Biochemist: A tyrosine sits beside a histidine on a helix of our target, a RidA family protein from Bacteroidota. Against it we have a 91-residue minibinder.

The target reads: MTRINHKNPENLFDPTPYAFCHSTHTMSPGRFIFISGQSGGQDLEHTLSNNFKTQVHYALINLKTVLDDNNLAPEDVLKITVLIVDHNEDKLKIWTEEMKEIWKNQKYPASTLIPVPRLALDNMLIEVDAIAFKAEK

The starting binder reads: GIDVDAMSDADIVALFESYERQLRAAEASGNPKAAKQELLDAIHELPGSNRFLSRLVEIAKRDPALMARLRDFGRRLVPGYAIDTELRARQ

The two are predicted to dock like this:
């Protein structure tokens, strides 16, 4: 049963080294799950490391927690928006490597990465929201 | 430096045991919370850290005593940590 389709036109550059695809779409009835932006918070007290790679790791684990709660897998994510404080290409490499650890099958979501000067809380370095789809049986 | 891809299973477990010793040192330090954060960040900065953790989980799946130690380590290093989500992400 086809859940969603990940589509990369052959006349556009290959986005998979950057851990995204050019588009996703649904193929069947189901429900959309809108996932609030996830921070790199490590625990219930929302502890934030000063280390960017640590915050990225926990942001993606927190996203995975929400997916698991909805009985979804990473490949069920249609679109993400990634907000990174003072973004640069070293941070892009870190982000891409951590994404590949979660999306092991390379069925990456559509993605927009937005550099920002700050997020909601002091020392919050990354935020990731997502739109996912749960197909009916 | 450390090359996770060249490590045997015994080397993976030995590295984990080194981190267990560092956790005990952090807990005994004058500032356990800060020392634990430094250890956590150092683990994530390890080249190949995700592969190290995935290898460790694979070994621990075959060794219930090691799995129990890994869960205990995670909960002590980051109180309130969702260790089960971490383990599922590596399946």
């Amino acid at each position: 049963m086809t859940r969603i389709n990940h589509k990369n036109p052959e006349n556009l550059f290959d986005p998979t080294p950057y851990a995204f695809c050019h588009s996703t779409h649904t193929m069947s009835p189901g429900r959309f799950i809108f996932i609030s932006g996830q921070s790199g918070g490590q625990d219930l007290e929302h502890t934030l490391s000063n280390n960017f790679k640590t915050q990225v790791h926990y942001a993606l684990i927190n996203l995975k927690t929400v997916l698991d709660d909805n009985n979804l897998a990473p490949e069920d994510v249609l679109k993400i928006t990634v907000l990174i404080v003072d973004h640069n290409e070293d941070k892009l490499k870190i982000w891409t490597e951590e994404m590949k650890e979660i999306w092991k099958n390379q069925k990456y979501p559509a993605s927009t990465l937005i550099p920002v000067p700050r997020l909601a809380l002091d020392n919050m370095l990354i935020e990731v929201d997502a739109i996912a789809f749960k197909a009916e049986k | 430096g450390i090359d996770v891809d060249a490590m045997s299973d015994a080397d993976i477990v030995a590295l984990f045991e080194s981190y267990e010793r560092q956790l005990r040192a952090a807990e005994a330090s004058g500032n356990p919370k800060a020392a634990k954060q430094e250890l956590l960040d150092a683990i994530h900065e390890l080249p190949g850290s995700n592969r190290f953790l995935s290898r460790l989980v694979e070994i621990a799946k075959r060794d219930p005593a090691l799995m129990a130690r890994l869960r205990d380590f995670g909960r002590r290093l980051v109180p309130g940590y969702a260790i089960d989500t971490e383990l599922r992400a590596r399946q």

Structural biologist: That is the target's Tyr58, next to His57. Every structure and outcome here is computed, and none is measured. Each design is compared with the template, meaning the best design so far.

Biochemist: The binder's Ser49 only grazes the target's Lys53. With S49D, how would it fare against the starting template?

Structural biologist: It is predicted to bind better, and becomes the template. Asp49 forms a salt bridge with Lys53, which probably outweighs the like charge of the target's nearby Glu98.

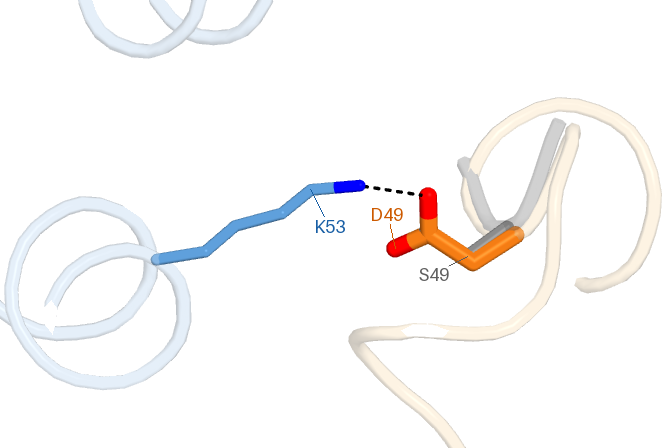
S49D beside the target's Lys53, with the old side chain gray, the new one orange and target residues blue. Here and below, any dashes link polar atoms that lie close in one sampled model; a bond that most other predictions lack is treated as absent in the text.

Biochemist: The binder's Gln37 hydrogen-bonds to the target's Gln42 and Ser49. Assume Q37F is introduced. Is binding predicted to drop?

Structural biologist: Yes, sharply. Phe37 rests against the target's Thr47 instead. A phenyl ring cannot replace the amide's hydrogen bonds, which likely matters along this polar loop.

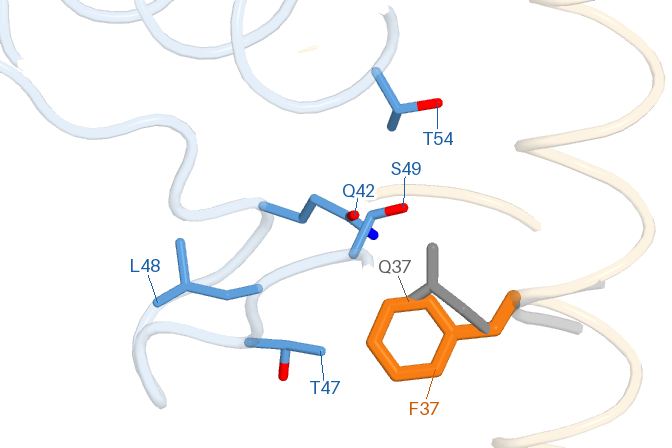
Q37F with the target's Gln42, Thr47, Leu48, Ser49 and Thr54.

Biochemist: The binder's Val78, in a loop, leans on the target's Gln42. Is V78L a worse binder than the template?

Structural biologist: No, it is expected to bind about the same, and the template stays. Leu78 reaches the target's Tyr58 while the binder's Ala82 loses touch with it, so this may be an even trade.

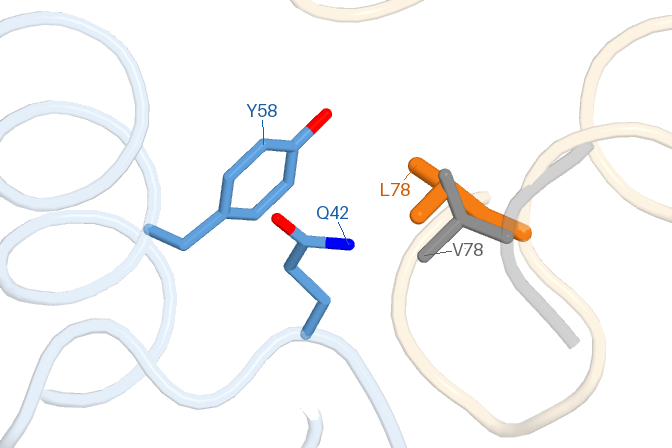
V78L with the target's Gln42 and Tyr58.

Biochemist: And with V78A, at that same valine against Gln42, is predicted binding lower or higher?

Structural biologist: Much higher, so this swap joins S49D in the template. Ala78 hardly reaches Gln42, but the binder resettles. Its Pro79 meets the target's Asp43, its Gly80 makes a backbone-to-backbone hydrogen bond with Gln42, and its Asp84 hydrogen-bonds to the target's His57. Some hydrophobic contacts go, but the smaller side chain seems to let the following helix seat better.

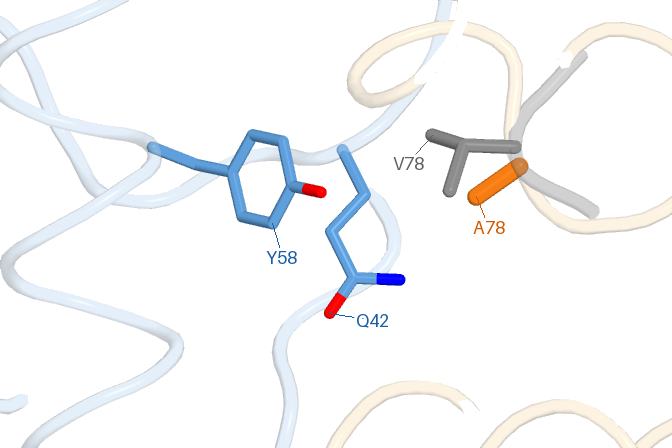
V78A with the target's Gln42 and Tyr58.

Biochemist: The binder's His44 lies against the target's Thr54, His57 and Tyr58, hydrogen-bonding to Tyr58 and, through a backbone interaction, to Lys53. How would H44Q change engagement?

Structural biologist: It is predicted to weaken it. Gln44 keeps the other contacts but loses Tyr58 entirely. A flexible amide may fit this spot less well than a flat imidazole ring.

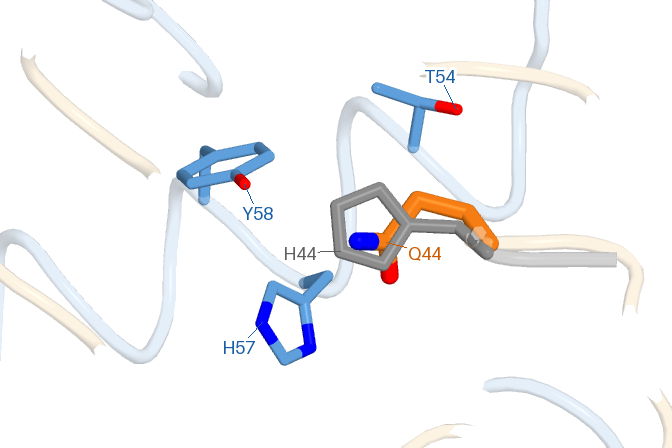
H44Q with the target's Thr54, His57 and Tyr58.

Biochemist: The binder's Asp84 touches the target's Ile61 as well as hydrogen-bonding to His57. Were it to carry D84Y, how would the binder compare?

Structural biologist: Far worse than the template, by prediction. Tyr84 lies against both residues, but the hydrogen bond is gone. The ring's bulk is apparently a poor substitute for a short carboxylate.

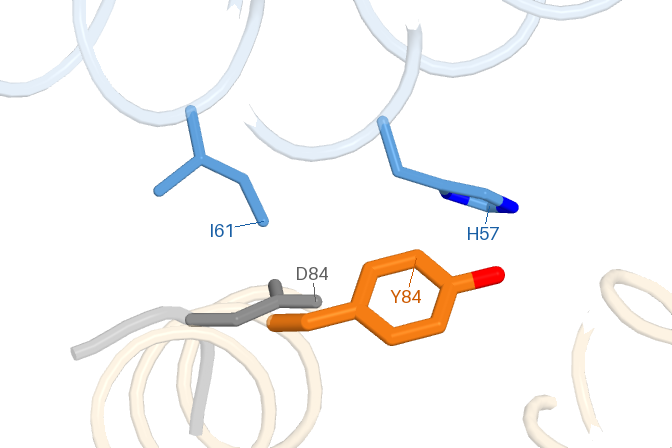
D84Y with the target's His57 and Ile61.

Biochemist: In the template, the binder's Arg88 just brushes the target's His57. Suppose we have R88K. Does predicted binding fall?

Structural biologist: Yes, steeply, although the charge is kept. Lys88 only skims the target's Asp68, and the binder moves, losing the hydrogen bond from its His44 to Tyr58 and the contact from its Pro79 to Asp43. The arginine's own faint contact doesn't explain that.

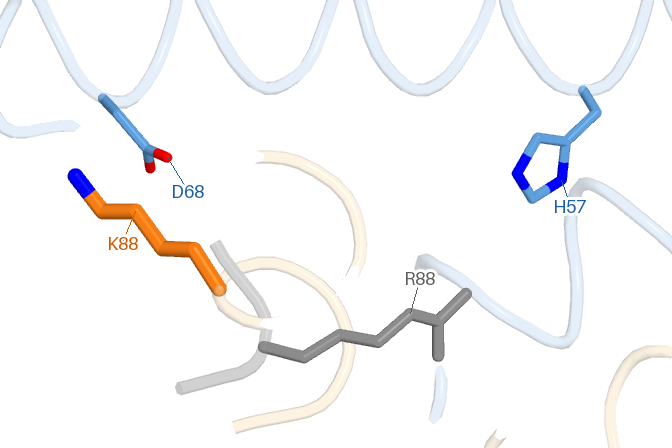
R88K with the target's His57 and Asp68.

Biochemist: The binder's Asp49 pairs with the target's Lys53, close to Glu98. Does D49Y make a poorer binder?

Structural biologist: Yes, much poorer in the prediction, with no reliable placement on the target. Tyrosine cannot form the salt bridge, but neither could the original serine, so its size is probably a problem too.

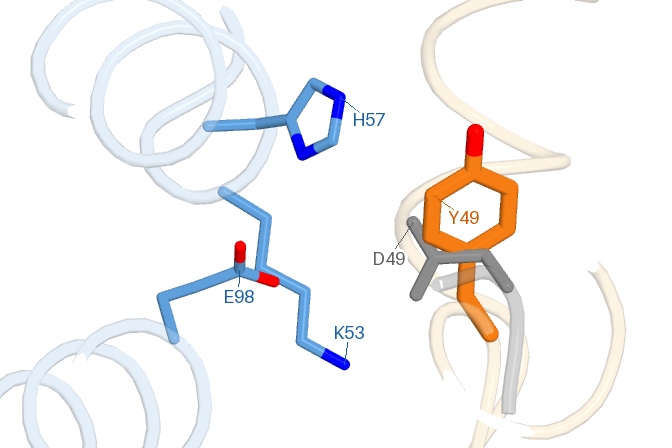
D49Y with the target's Lys53, His57 and Glu98.

Biochemist: The binder's Leu40 nestles against the target's Gln42 and Tyr58. Is binding lower or higher after L40F?

Structural biologist: Far lower, as computed. The bound arrangement becomes too uncertain to read contacts from. Both residues are hydrophobic, so I suspect the wide, rigid ring doesn't fit where leucine does.

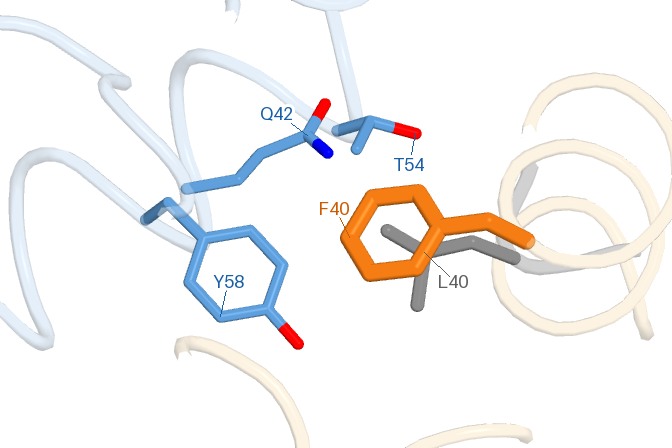
L40F with the target's Gln42, Thr54 and Tyr58.

Biochemist: The binder's Ala35 has no consistent contact with the target. What would A35R do to engagement?

Structural biologist: It is predicted to weaken it greatly. Arg35 finds no lasting partner either, yet the binder repositions. Its Arg88 gains a salt bridge to the target's Asp68, while its Pro79 and Gly80 lose their hold on the target's Asp43 and Gln42. The effect looks indirect, and the contacts don't reveal its cause.

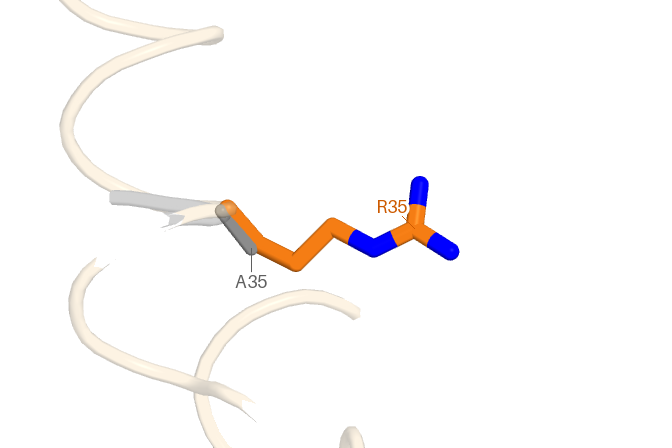
A35R, with no target residue near enough to draw.

Biochemist: The binder's Glu45 hydrogen-bonds to the target's Asn51. How would a design carrying E45R fare?

Structural biologist: It is expected to bind far worse. Arg45 scarcely reaches Asn51, and the binder again moves, losing the Pro79 and Gly80 contacts. Besides the lost hydrogen bond, a positive charge near the target's Lys53 may be unwelcome.

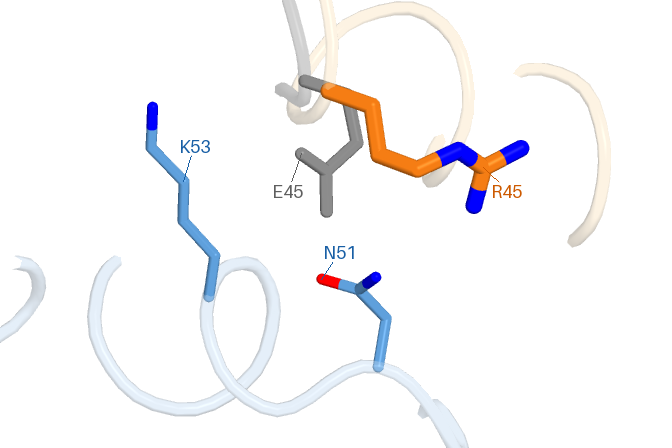
E45R with the target's Asn51 and Lys53.

Biochemist: Back to the binder's Asp84, against the target's His57 and Ile61. Assuming D84I, is binding predicted to drop?

Structural biologist: Yes, by a wide margin. Ile84 touches both and adds the target's Tyr58, but cannot hydrogen-bond to His57. Extra hydrophobic contact doesn't seem to make up for that.

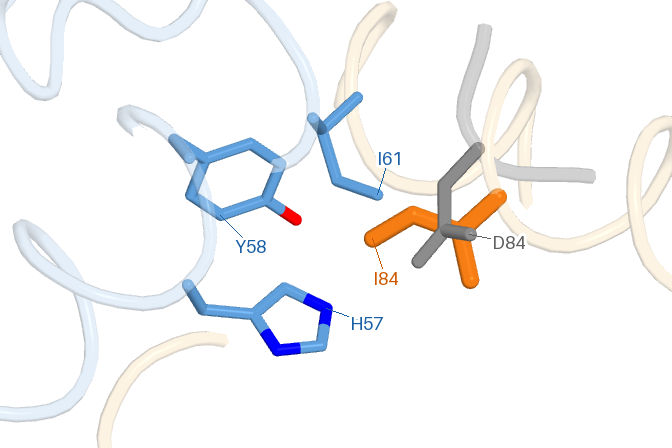
D84I with the target's His57, Tyr58 and Ile61.

Biochemist: D84M puts a flexible chain in place of that same hydrogen-bonding aspartate. Is it worse than the template?

Structural biologist: Yes, it is predicted to bind far worse. Met84 still lies along the target's His57 and Ile61, without the hydrogen bond, and the binder's His44 no longer rests on the target's Tyr58. Flexibility doesn't help, which points to the missing carboxylate more than to shape.

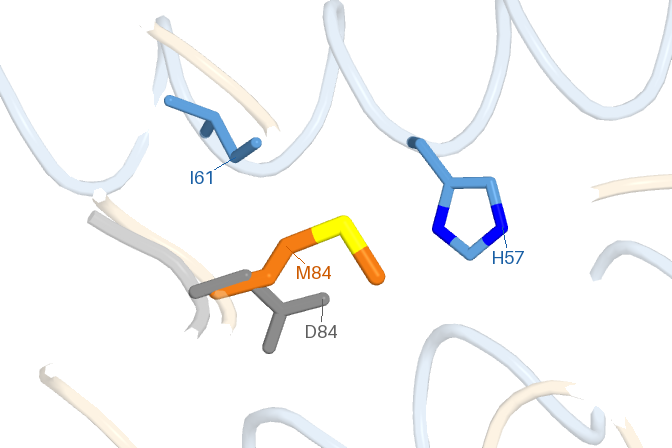
D84M with the target's His57 and Ile61, the old binder overlaid on the new pose.

Biochemist: The binder's Gly80 bonds backbone to backbone with the target's Gln42. Does G80A leave binding lower or higher?

Structural biologist: Higher in the prediction, and the swap enters the template. Ala80 keeps that hydrogen bond and now also tucks against Gln42 and the target's Tyr58. The methyl group probably fills a small gap, and alanine may also steady the helix.

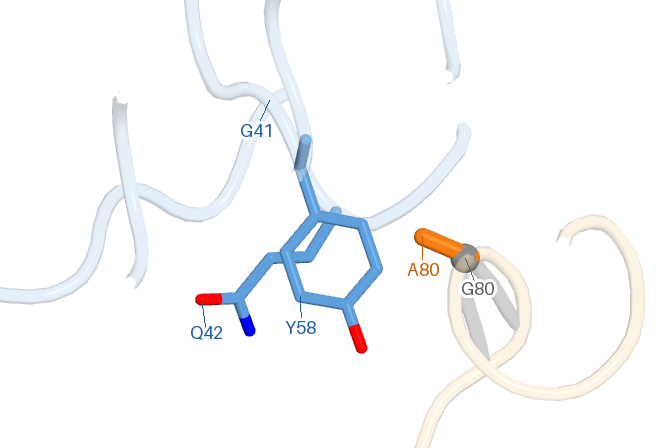
G80A with the target's Gly41, Gln42 and Tyr58.

Biochemist: The binder's His44 still engages the target's Lys53, Thr54, His57 and Tyr58. How would H44E alter engagement?

Structural biologist: The prediction has it weakening severely. Glu44 retains all those contacts, even the hydrogen bond to Tyr58, so they don't explain the loss. Taken with glutamine, this suggests the ring itself matters, and burying a negative charge may cost more still.

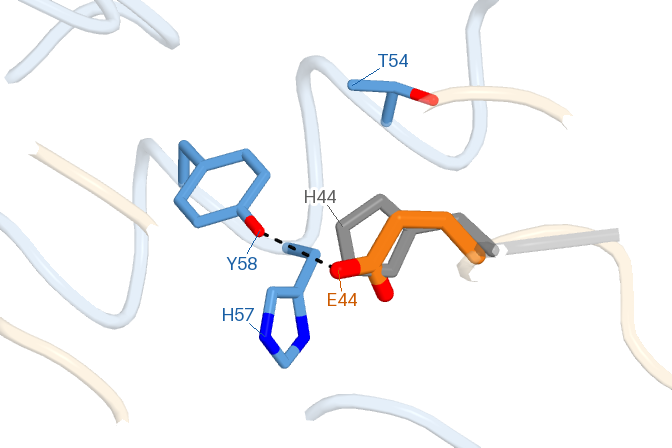
H44E with the target's Thr54, His57 and Tyr58.

Biochemist: Were D84F to replace the binder's aspartate on the target's His57 and Ile61, how would that design compare?

Structural biologist: Likely far worse, and the prediction offers no trustworthy binding position. Like tyrosine, isoleucine and methionine, phenylalanine lacks the carboxylate that seems to suit His57.

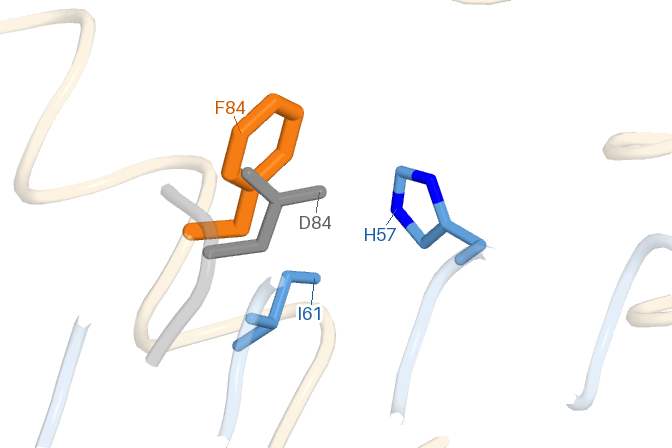
D84F with the target's His57 and Ile61.

Biochemist: Which design is best overall?

Structural biologist: The one with S49D+V78A+G80A. It is predicted to bind far better than the start, with a confidently modelled interface.

Its sequence is: GIDVDAMSDADIVALFESYERQLRAAEASGNPKAAKQELLDAIHELPGDNRFLSRLVEIAKRDPALMARLRDFGRRLAPAYAIDTELRARQ

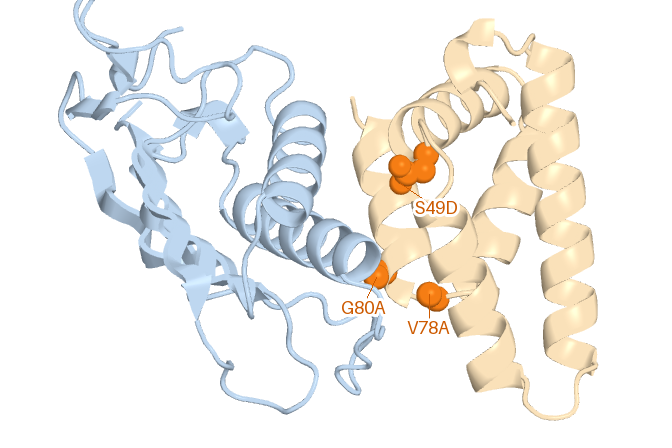
The final complex, target pale blue and binder pale orange, with side chains that differ from the start as orange spheres.

Biochemist: So what does this target want from a binder?

Structural biologist: The predictions favor the binder's Leu40, His44 and Ala80 gathered around the target's Tyr58, with a small residue at binder position 78 so that the backbone can meet the target's Gln42. They favor polar partners around that center: the binder's Gln37 for the target's Gln42, Glu45 for Asn51, Asp49 for Lys53 and Asp84 for His57.

The modelled interface also relies on binder positions that no swap tests. Asp41 hydrogen-bonds to the target's Ser49 and Thr54, Asn50 to its Glu98, Leu87 covers its Ile61, and Arg90 pairs with its Asp68.

The predictions disfavor aromatic rings at binder positions 37, 40, 49 and 84, hydrophobic replacements for Asp84, glutamine or glutamate at 44, and arginine at 45. They also favor keeping the binder's Ala35 and Arg88, though these hardly touch the target.